# Mutating a nanobody against an NlpC/P60 domain protein

The target is an NlpC/P60 domain-containing protein from Micromonosporaceae.

Target sequence: MPADPPTAAQVLGVARRLHDVVYVWGGVSTYGIDCSGLVHLAWRRFGVRLPRDADDQARATTPLALGEERPGDLYFFARPGRGVHHIGFVSAYPGARRQMLHACYTRRRVIDEPLAGDRADTLVAVHRVSDGRVSALGAD

Starting nanobody, numbered sequentially along the chain: QVQLQESGGGLVQAGGSLRLSCAASGSSIRGLLVGWYRQAPGKQREFVAISRYDYINYAGSVKGRFTISRDNAKNTVYLQMNSLEPEDTAVYYCNVLHDNETYWGQGTQVTVSA

The two are predicted to dock like this:
Amino acid sequence: MPADPPTAAQVLGVARRLHDVVYVWGGVSTYGIDCSGLVHLAWRRFGVRLPRDADDQARATTPLALGEERPGDLYFFARPGRGVHHIGFVSAYPGARRQMLHACYTRRRVIDEPLAGDRADTLVAVHRVSDGRVSALGAD
Amino acid sequence: QVQLQESGGGLVQAGGSLRLSCAASGSSIRGLLVGWYRQAPGKQREFVAISRYDYINYAGSVKGRFTISRDNAKNTVYLQMNSLEPEDTAVYYCNVLHDNETYWGQGTQVTVSA
């Protein structure tokens, strides 16, 4: 396999193929997947091993300025008094209405949807996977 | 629509302190995601600090030296910067996420001399 790092678009493309996969707590497969499992699986397909849980994934990735996120970056969510409880892929380009591809417990499946309501109210960070193997700039 | 105005920048010697302010108008910042970022000449804009509710995170390079805070009554976000070093020299920007839109201030220059 080539040693070149994956683009964020390629990783998001893998994650998009899991659209409608049922939500299963602790799941990391096409038979059932949870929020951080989706992120873990998509990056693992390209040899990048992110931590399994969302809170650890937040600690292992590089914070970005809001508005500089690009497709394949990661949104993180937390409630007052609680740590990070949810994660999803940025799925819209800068300047467009924010969208997220995520495994959603409430909807019971992987979906791509606008960032609105409770998700907009609990957003706390946007991060990028920056282990030196990801070509985020110009990768699309 | 939110308007942001940073202030408090200036020239300071290494080891010194500054407090930046980011005054918001047009909407309350209560419950909103707010952040501080900086850009040195020839470099990309870099994350400094972010806060929403009791969630707070800092860039590793400033942790322990910088503190983000807000005063909802004054509709203002602060960045207290202690133990400043020459590598902290940059234009500092605040931003706010409101109605799924990101609003930026114009920036304030911080210059730390040896």
């Amino acid at each position: 396999m080539p040693a070149d790092p994956p683009t964020a678009a390629q990783v998001l493309g893998v994650a998009r193929r899991l659209h409608d996969v049922v939500y299963v707590w602790g799941g990391v497969s096409t038979y059932g997947i949870d929020c951080s499992g989706l992120v873990h699986l998509a990056w693992r397909r390209f040899g990048v091993r992110l931590p399994r849980d969302a809170d650890d994934q937040a600690r292992a990735t590089t914070p970005l300025a809001l508005g500089e996120e690009r497709p394949g970056d990661l949104y993180f969510f937390a409630r007052p008094g609680r740590g990070v409880h949810h994660i999803g892929f940025v799925s819209a380009y800068p300047g467009a209405r924010r969208q997220m591809l995520h495994a959603c417990y409430t909807r019971r499946r992987v979906i791509d949807e606008p960032l609105a309501g409770d998700r907009a109210d609990t957003l706390v960070a946007v991060h990028r996977v920056s282990d030196g193997r990801v070509s985020a700039l110009g990768a699309d | 629509q939110v308007q942001l105005q940073e202030s408090g920048g200036g020239l300071v010697q290494a080891g010194g302190s500054l407090r930046l302010s980011c005054a918001a108008s047009g909407s309350s910042i209560r419950g909103l995601l707010v952040g501080w970022y900086r850009q040195a000449p020839g470099k990309q804009r870099e994350f400094v600090a972010i806060s929403r509710y009791d969630y707070i995170n800092y860039a590793g390079s400033v942790k322990g030296r910088f503190t983000i805070s807000r005063d909802n009554a004054k509709n203002t976000v602060y960045l207290q910067m202690n133990s400043l070093e020459p590598e902290d020299t940059a234009v500092y920007y605040c931003n706010v996420l409101h109605d799924n839109e990101t609003y930026w201030g114009q920036g304030t220059q911080v210059t730390v001399s040896a």

All structures and binding effects described here are computed predictions, not experimental findings.

## Mutant 1: positions 52 and 54

In the nanobody's CDR2, we change arginine 52 to isoleucine and aspartate 54 to glutamate. Arg52 hydrogen-bonds to the target backbone at Ala120, Asp121 and Leu123, and Asp54 does so at target Gly81. The pair is predicted to be severely damaging, so the starting design remains the current lead. No reliable complex emerges, plausibly because an isoleucine side chain cannot replace arginine's hydrogen bonds, although either mutation could contribute.

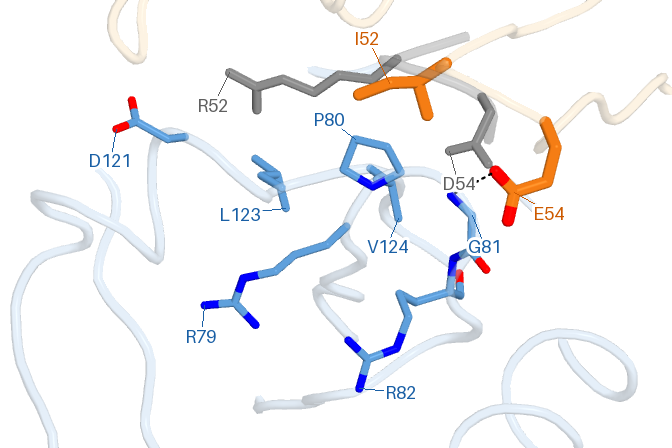
Arginine 52 to isoleucine and aspartate 54 to glutamate, with old side chains gray, new ones orange, and target residues including Gly81, Asp121 and Leu123 blue. In every panel, a dashed line is a polar contact in that particular model; a bond that most other predictions lack is treated as absent in the text.

## Mutant 2: positions 33 and 100

This mutant takes leucine 33 to serine in CDR1 and asparagine 100 to isoleucine in CDR3. Leu33 nestles among target Leu66, Leu123 and Val124, while Asn100 hydrogen-bonds with target Arg98 and Leu115. The result is predicted to be highly damaging. The binding geometry is uncertain, but both mutations look mismatched: one puts a hydroxyl on a hydrophobic patch, the other a hydrocarbon among polar partners.

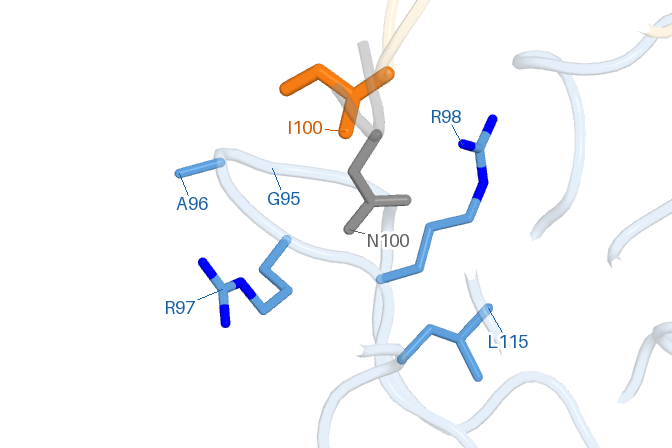
Asparagine 100 to isoleucine, near target Arg97, Arg98 and Leu115.

## Mutant 3: positions 33 and 101

Here leucine 33 to asparagine, on that same hydrophobic patch, accompanies glutamate 101 to aspartate in CDR3. Glu101 only grazes target Arg98. Together they are predicted to be strongly damaging, and the nanobody finds no convincing placement. Burying an amide among aliphatic side chains is a likely cost, though the shorter acid may also matter.

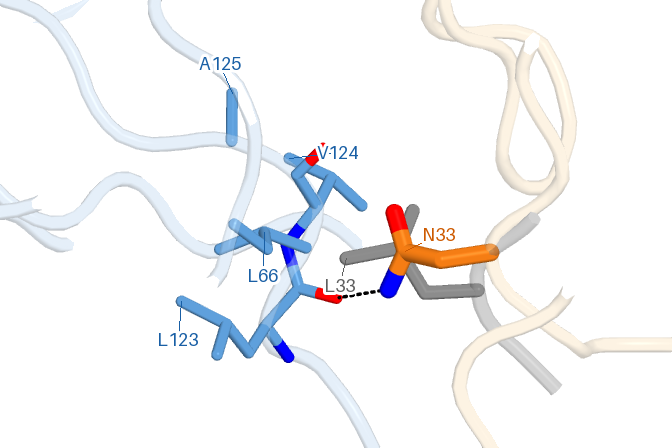
Leucine 33 to asparagine, facing target Leu66, Leu123 and Val124.

## Mutant 4: positions 54 and 95

We combine aspartate 54 to glutamate with asparagine 95 to lysine in CDR3. Asp54 bonds to target Gly81, and Asn95 lies just within reach of target Leu66. This is predicted to be very damaging. Without a trustworthy complex, I can only suggest that a long, charged lysine fits poorly beside that leucine.

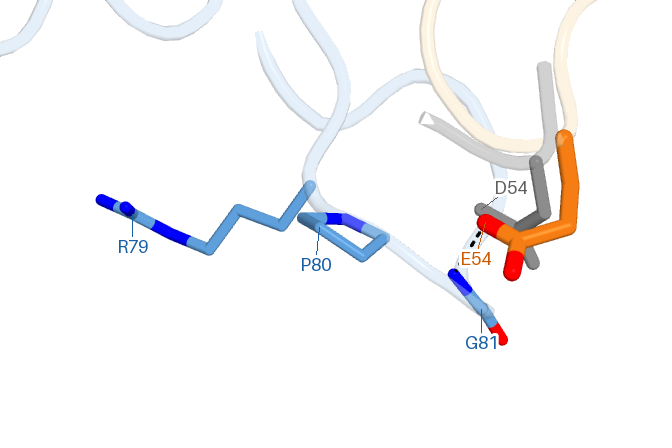
Aspartate 54 to glutamate, beside target Arg79, Pro80 and Gly81.

## Mutant 5: positions 53 and 57

Both mutations lie in CDR2: tyrosine 53 to histidine and asparagine 57 to aspartate. Tyr53 rests on target Pro80 and bonds to the backbone of target Asp121, while Asn57 skims target Pro63 and His127. The combination is predicted to be advantageous and becomes the current lead.

His53 keeps the proline contact but loses the hydrogen bond, and Asp57 stays peripheral. These contacts do not explain the gain, and neither mutation can be credited alone.

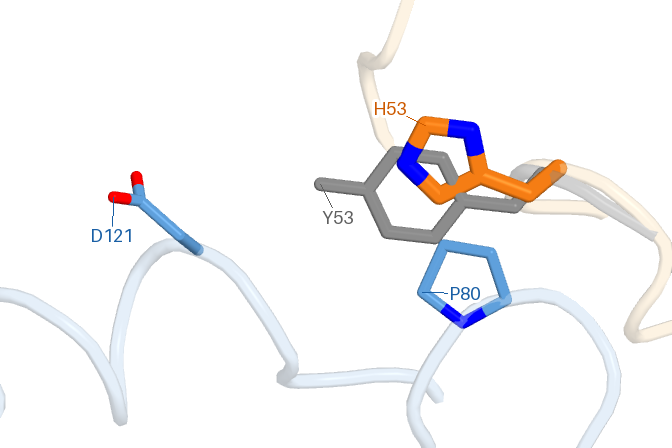
Tyrosine 53 to histidine, with target Pro80 and Asp121.

## Mutant 6: positions 53 and 102

Next come histidine 53 to arginine and, in CDR3, threonine 102 to valine. His53 touches target Pro80, while Thr102 leans on target Leu66 and hydrogen-bonds to target Arg98. Predicted to be advantageous, the pair joins Asp57 in the current lead.

Arg53 still meets the proline and restores the bond to the backbone of target Asp121. Val102 gives up threonine's hydrogen bond but keeps the leucine contact. A cationic donor near an aspartate and a nonpolar group against a leucine both make chemical sense, so either could supply the benefit.

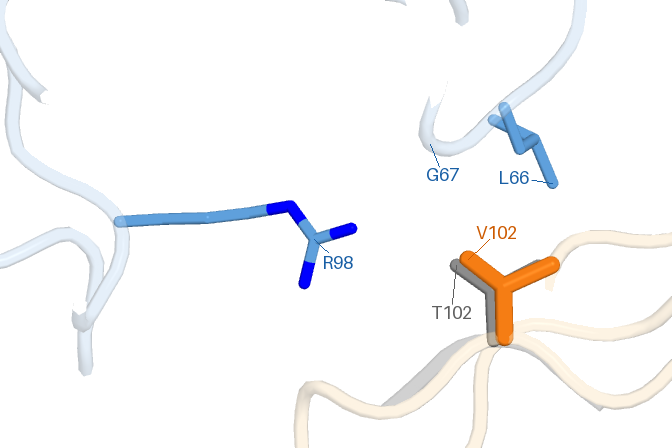
Threonine 102 to valine, near target Leu66, Gly67 and Arg98.

## Mutant 7: positions 54 and 102

Now aspartate 54 to glutamate is paired with valine 102 to glycine. Asp54 contacts target Pro80 and Gly81, and Val102 covers target Leu66. The effect is predicted to be severely damaging.

Glu54 preserves the aspartate's contacts, whereas Gly102 hardly reaches the target. Elsewhere, nanobody Tyr37 gains a bond to target Leu64, while nanobody Arg52 and Arg53 lose some packing. Removing the valine may both expose the leucine and loosen CDR3, though the glutamate could share the blame.

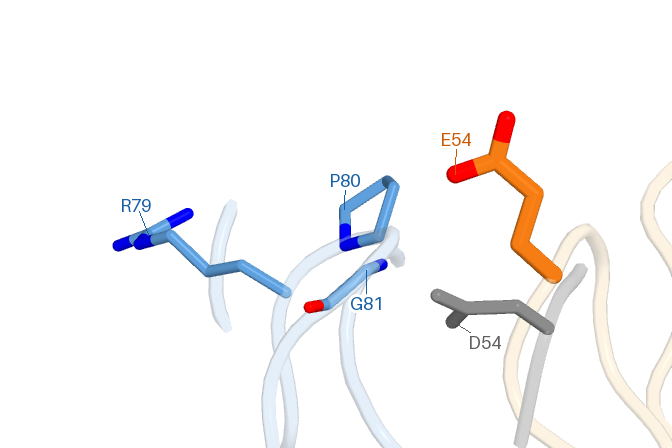
Aspartate 54 to glutamate, at the target loop from Arg79 to Gly81.

## Mutant 8: position 55

The only mutation is tyrosine 55 to asparagine, in CDR2, where the ring lies against target Val84 and Val124. On its own it is predicted to be highly damaging. No dependable binding mode remains, which suggests that a small polar amide cannot replace the broad surface the ring offers these valines.

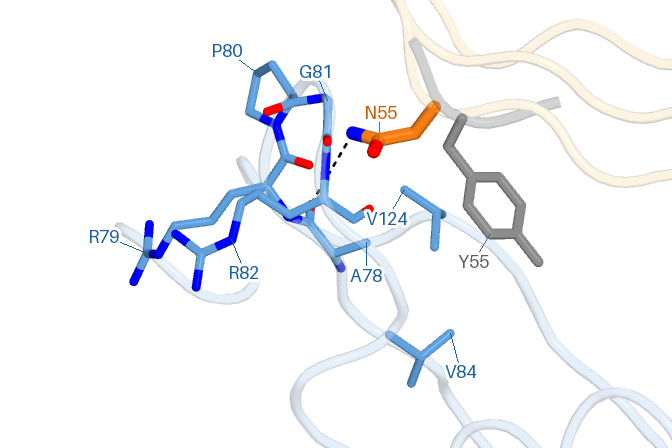
Tyrosine 55 to asparagine, among target Ala78, Val84 and Val124.

## Mutant 9: position 100

We change asparagine 100 to aspartate. In the current lead, Asn100 uses its backbone to hydrogen-bond with target Arg98. The mutation is predicted to be advantageous and is carried forward.

Asp100 keeps that bond, adds a salt bridge to target Arg98 and a bond to its backbone, and lies against both it and target Arg97. Elsewhere, nanobody Asn95 gains a bond to the backbone of target Leu66, while nanobody Arg52 and Arg53 shed some packing. Since the side chain hardly changes size, a negative charge beside two arginines is the likeliest explanation.

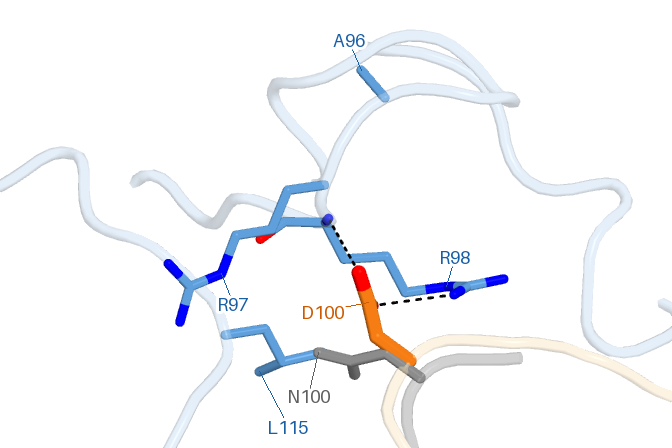
Asparagine 100 to aspartate, beside target Arg97 and Arg98.

## Mutant 10: positions 52 and 100

This mutant carries arginine 52 to asparagine and aspartate 100 to glutamate. Arg52 now forms a salt bridge with target Asp121 alongside its backbone bonds, and Asp100 pairs with target Arg98. The two are predicted to be strongly damaging, leaving no credible complex. Reach may matter at both sites: asparagine is short and uncharged, while glutamate holds its charge farther out than aspartate.

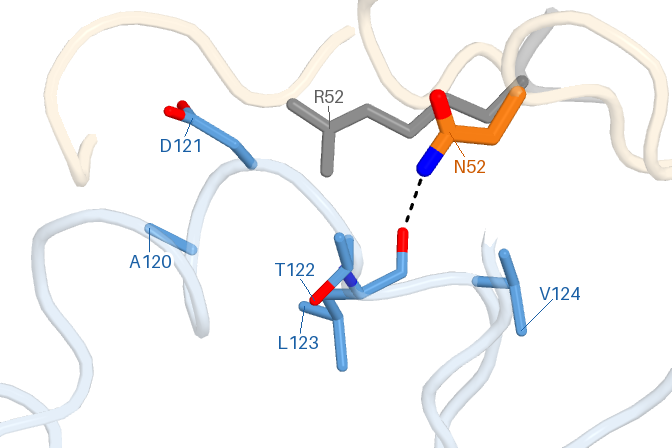
Arginine 52 to asparagine, opposite target Ala120, Asp121 and Leu123.

## Mutant 11: positions 95 and 97

Within CDR3, we take asparagine 95 to glycine and leucine 97 to valine. Asn95 sits against target Leu66 and bonds to its backbone, while Leu97 lightly brushes target Leu66, Arg98 and Leu123. This combination is predicted to be very damaging.

Val97 settles against target Leu66, but Gly95 makes no lasting contact. The framework also loses the bond from Tyr37 to target Leu66 and the salt bridge from Arg45 to target Glu68, so the smaller residues may alter how the whole face seats.

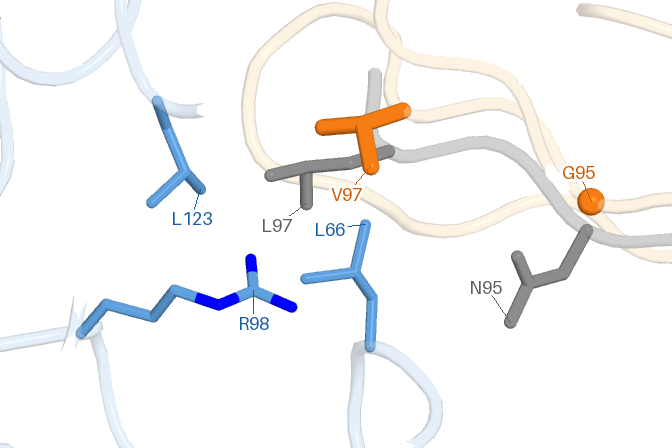
Asparagine 95 to glycine and leucine 97 to valine, near target Leu66, Arg98 and Leu123.

## Mutant 12: position 97

Here leucine 97 to lysine comes alone, replacing a side chain in light contact with target Leu66, Arg98 and Leu123. It is predicted to be severely damaging, and the nanobody cannot be placed with confidence. An amine probably fares badly between two leucines and a like-charged arginine, however modest the original contacts look.

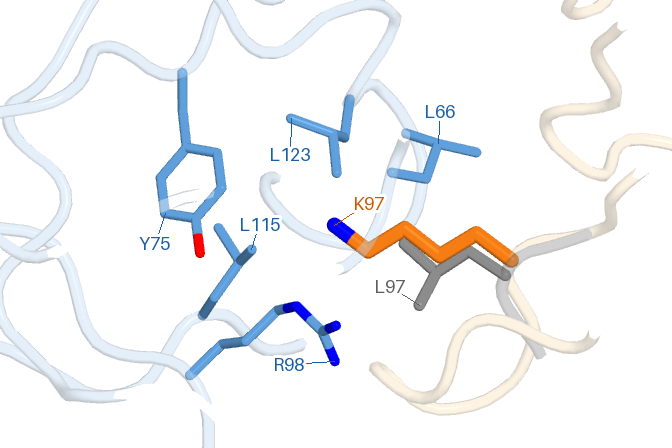
Leucine 97 to lysine, overlaid on the earlier pose beside target Leu66, Arg98 and Leu123.

## Mutant 13: positions 54 and 100

Two acids change: aspartate 54 to glutamine and aspartate 100 to glycine. The first touches target Pro80 and Gly81, the second target Arg97 and Arg98. The mutant is predicted to be damaging.

Gln54 maintains the loop contacts, but Gly100 retains only the bond from its own backbone, and nanobody Tyr37 and Asn95 lose their bonds to target Leu66. The missing salt bridge is a reasonable suspect, given the predicted benefit of introducing Asp100 alone.

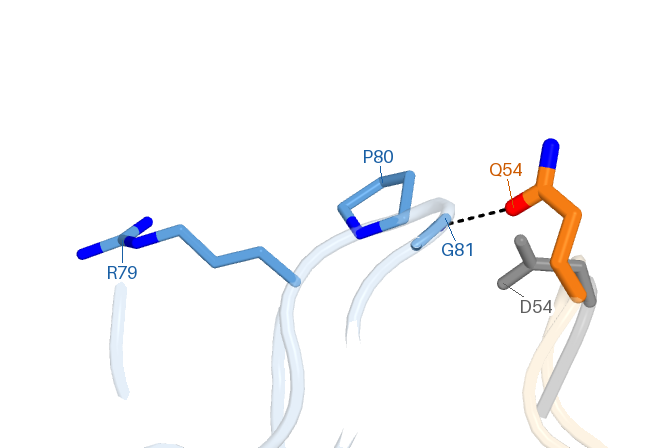
Aspartate 54 to glutamine, with target Arg79, Pro80 and Gly81.

## Mutant 14: positions 33 and 55

We mutate leucine 33 to proline and tyrosine 55 to valine. Leu33 meets target Leu66, Leu123 and Val124, and Tyr55 now lies on target Ala78 and Val124. Jointly they are predicted to be highly damaging. No well-defined complex results, perhaps because both shrink the hydrophobic surface and proline also removes a backbone hydrogen-bond donor.

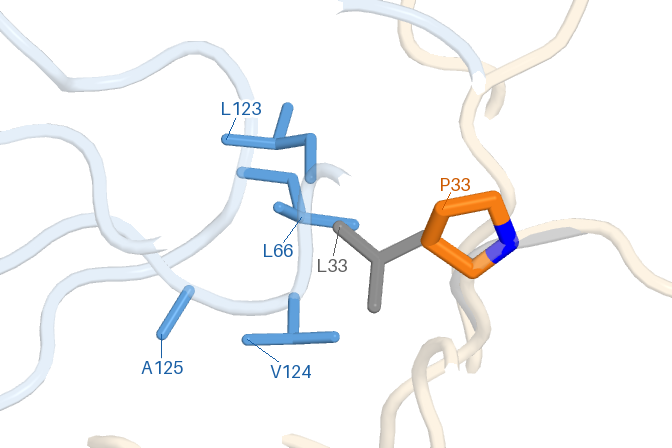
Leucine 33 to proline, superposed on the earlier pose near target Leu66, Leu123 and Val124.

## Mutant 15: positions 53 and 100

The mutations are arginine 53 to asparagine and aspartate 100 to valine. In the current lead, these residues form salt bridges with target Asp121 and Arg98, respectively. Replacing both is predicted to be strongly damaging.

Asn53 merely touches target Pro80, and Val100 keeps only its backbone bond to target Arg98. Nanobody Arg52 loses its salt bridge too, so weaker charge pairing in both loops probably underlies the result.

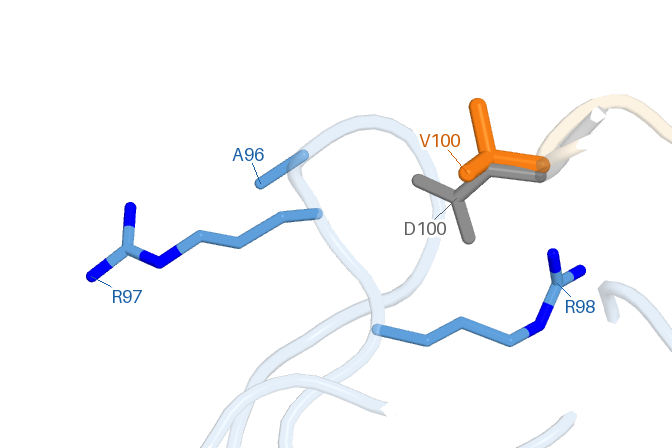
Aspartate 100 to valine, next to target Ala96, Arg97 and Arg98.

## Mutant 16: positions 33 and 101

We pair leucine 33 to isoleucine, on the target's hydrophobic patch, with glutamate 101 to aspartate, at the fringe of target Arg98. The outcome is predicted to be very damaging, with no reliable docking. The patch may be sensitive to side-chain branching, but Asp101 also appears in mutant 3 and is never tested alone, so the cause stays open.

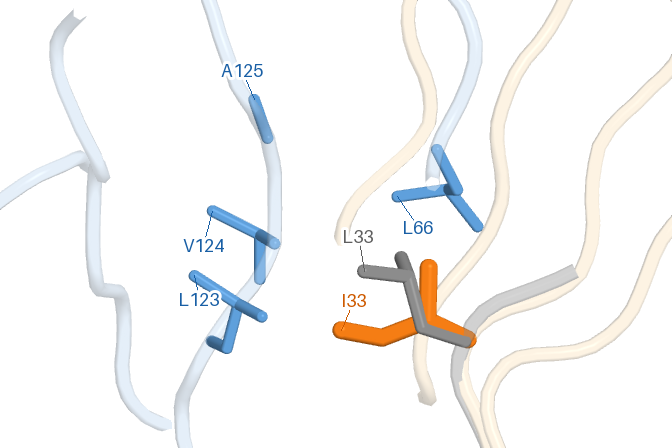
Leucine 33 to isoleucine, placed on the earlier pose against target Leu66, Leu123 and Val124.

## Mutant 17: positions 55 and 95

This mutant has tyrosine 55 to phenylalanine and asparagine 95 to isoleucine. Tyr55 contacts target Ala78 and Val124, while Asn95 bonds to the backbone of target Leu66. The pair is predicted to be severely damaging, and its bound arrangement is unresolved. Phenylalanine preserves the ring, so I suspect the lost amide more, without ruling out tyrosine's hydroxyl.

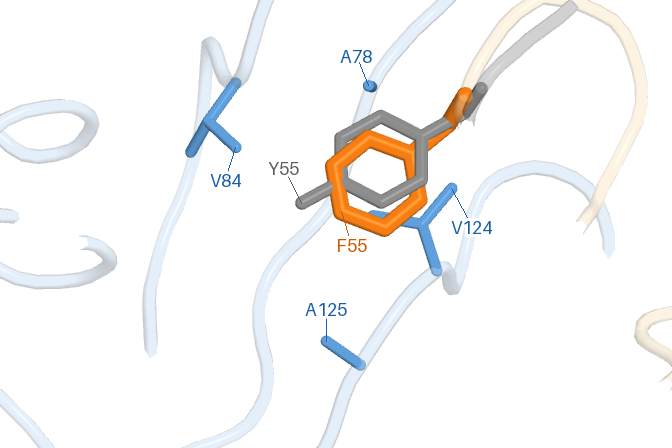
Tyrosine 55 to phenylalanine, overlaid on the earlier pose with target Ala78, Val84 and Val124.

## Mutant 18: positions 50 and 52

In CDR2, we change isoleucine 50 to tryptophan and arginine 52 to valine. Ile50 abuts target Leu66, and Arg52 bonds to target Ala120, Asp121 and Leu123. These mutations are predicted to be highly damaging. No convincing complex forms; the indole may crowd the leucine, while valine offers neither arginine's charge nor its side-chain donors.

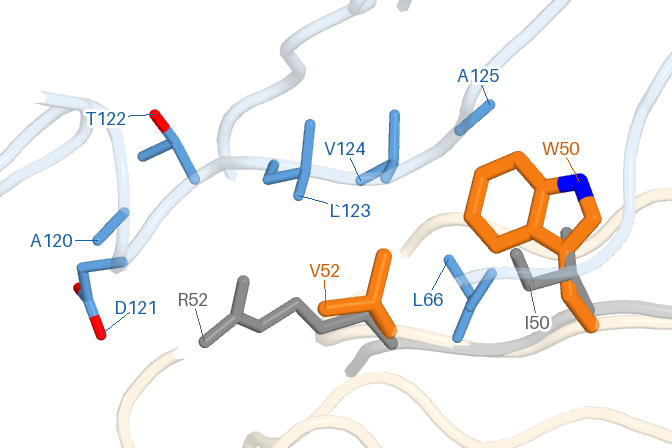
Isoleucine 50 to tryptophan and arginine 52 to valine, superposed on the earlier pose near target Leu66, Asp121 and Leu123.

## What the predictions favor

The best design is mutant 9, which is predicted to be far better than the start and has a confidently modelled interface. It carries tyrosine 53 to arginine, asparagine 57 to aspartate, asparagine 100 to aspartate and threonine 102 to valine.

Final nanobody: QVQLQESGGGLVQAGGSLRLSCAASGSSIRGLLVGWYRQAPGKQREFVAISRRDYIDYAGSVKGRFTISRDNAKNTVYLQMNSLEPEDTAVYYCNVLHDDEVYWGQGTQVTVSA

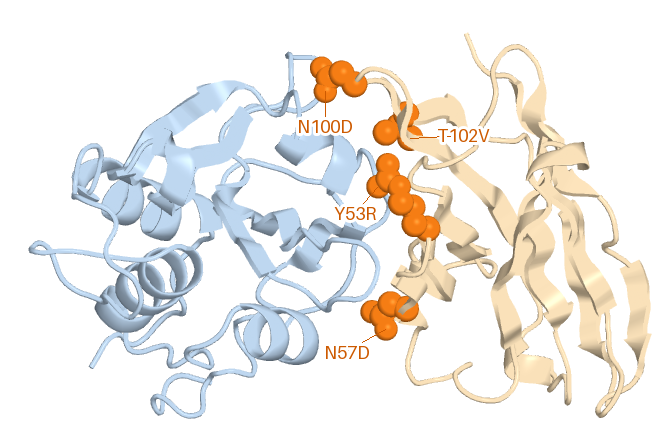
The whole final complex, with the target pale blue, the nanobody pale orange and side chains that differ from the start as orange spheres.

The predictions favor a hydrophobic center flanked by complementary charges. Target Leu66, Leu123 and Val124 are covered by nanobody Leu33, Ile50, Val102 and the ring of Tyr55, with a nonpolar Leu97 close by. On one side, nanobody Arg52 and Arg53 offer long, cationic donors to target Asp121 and the surrounding backbone. On the other, a short acid at nanobody position 100 pairs with target Arg98, the only gain traced to a single mutation.

Nanobody Asp54 and Asn95 add hydrogen bonds to the target backbone at Gly81 and Leu66. Framework Tyr37, Arg45, Phe47 and Trp104 line the target stretch from Pro63 to Glu68, although no mutant tests them.

The clearest things to avoid in the nanobody are a small polar residue such as asparagine at 55 and a lysine at 97. Paired mutations also argue, less directly, against replacing Leu33, Arg52, Asp54 or Asn95, removing the charge at 100, or stripping the side chain from 102.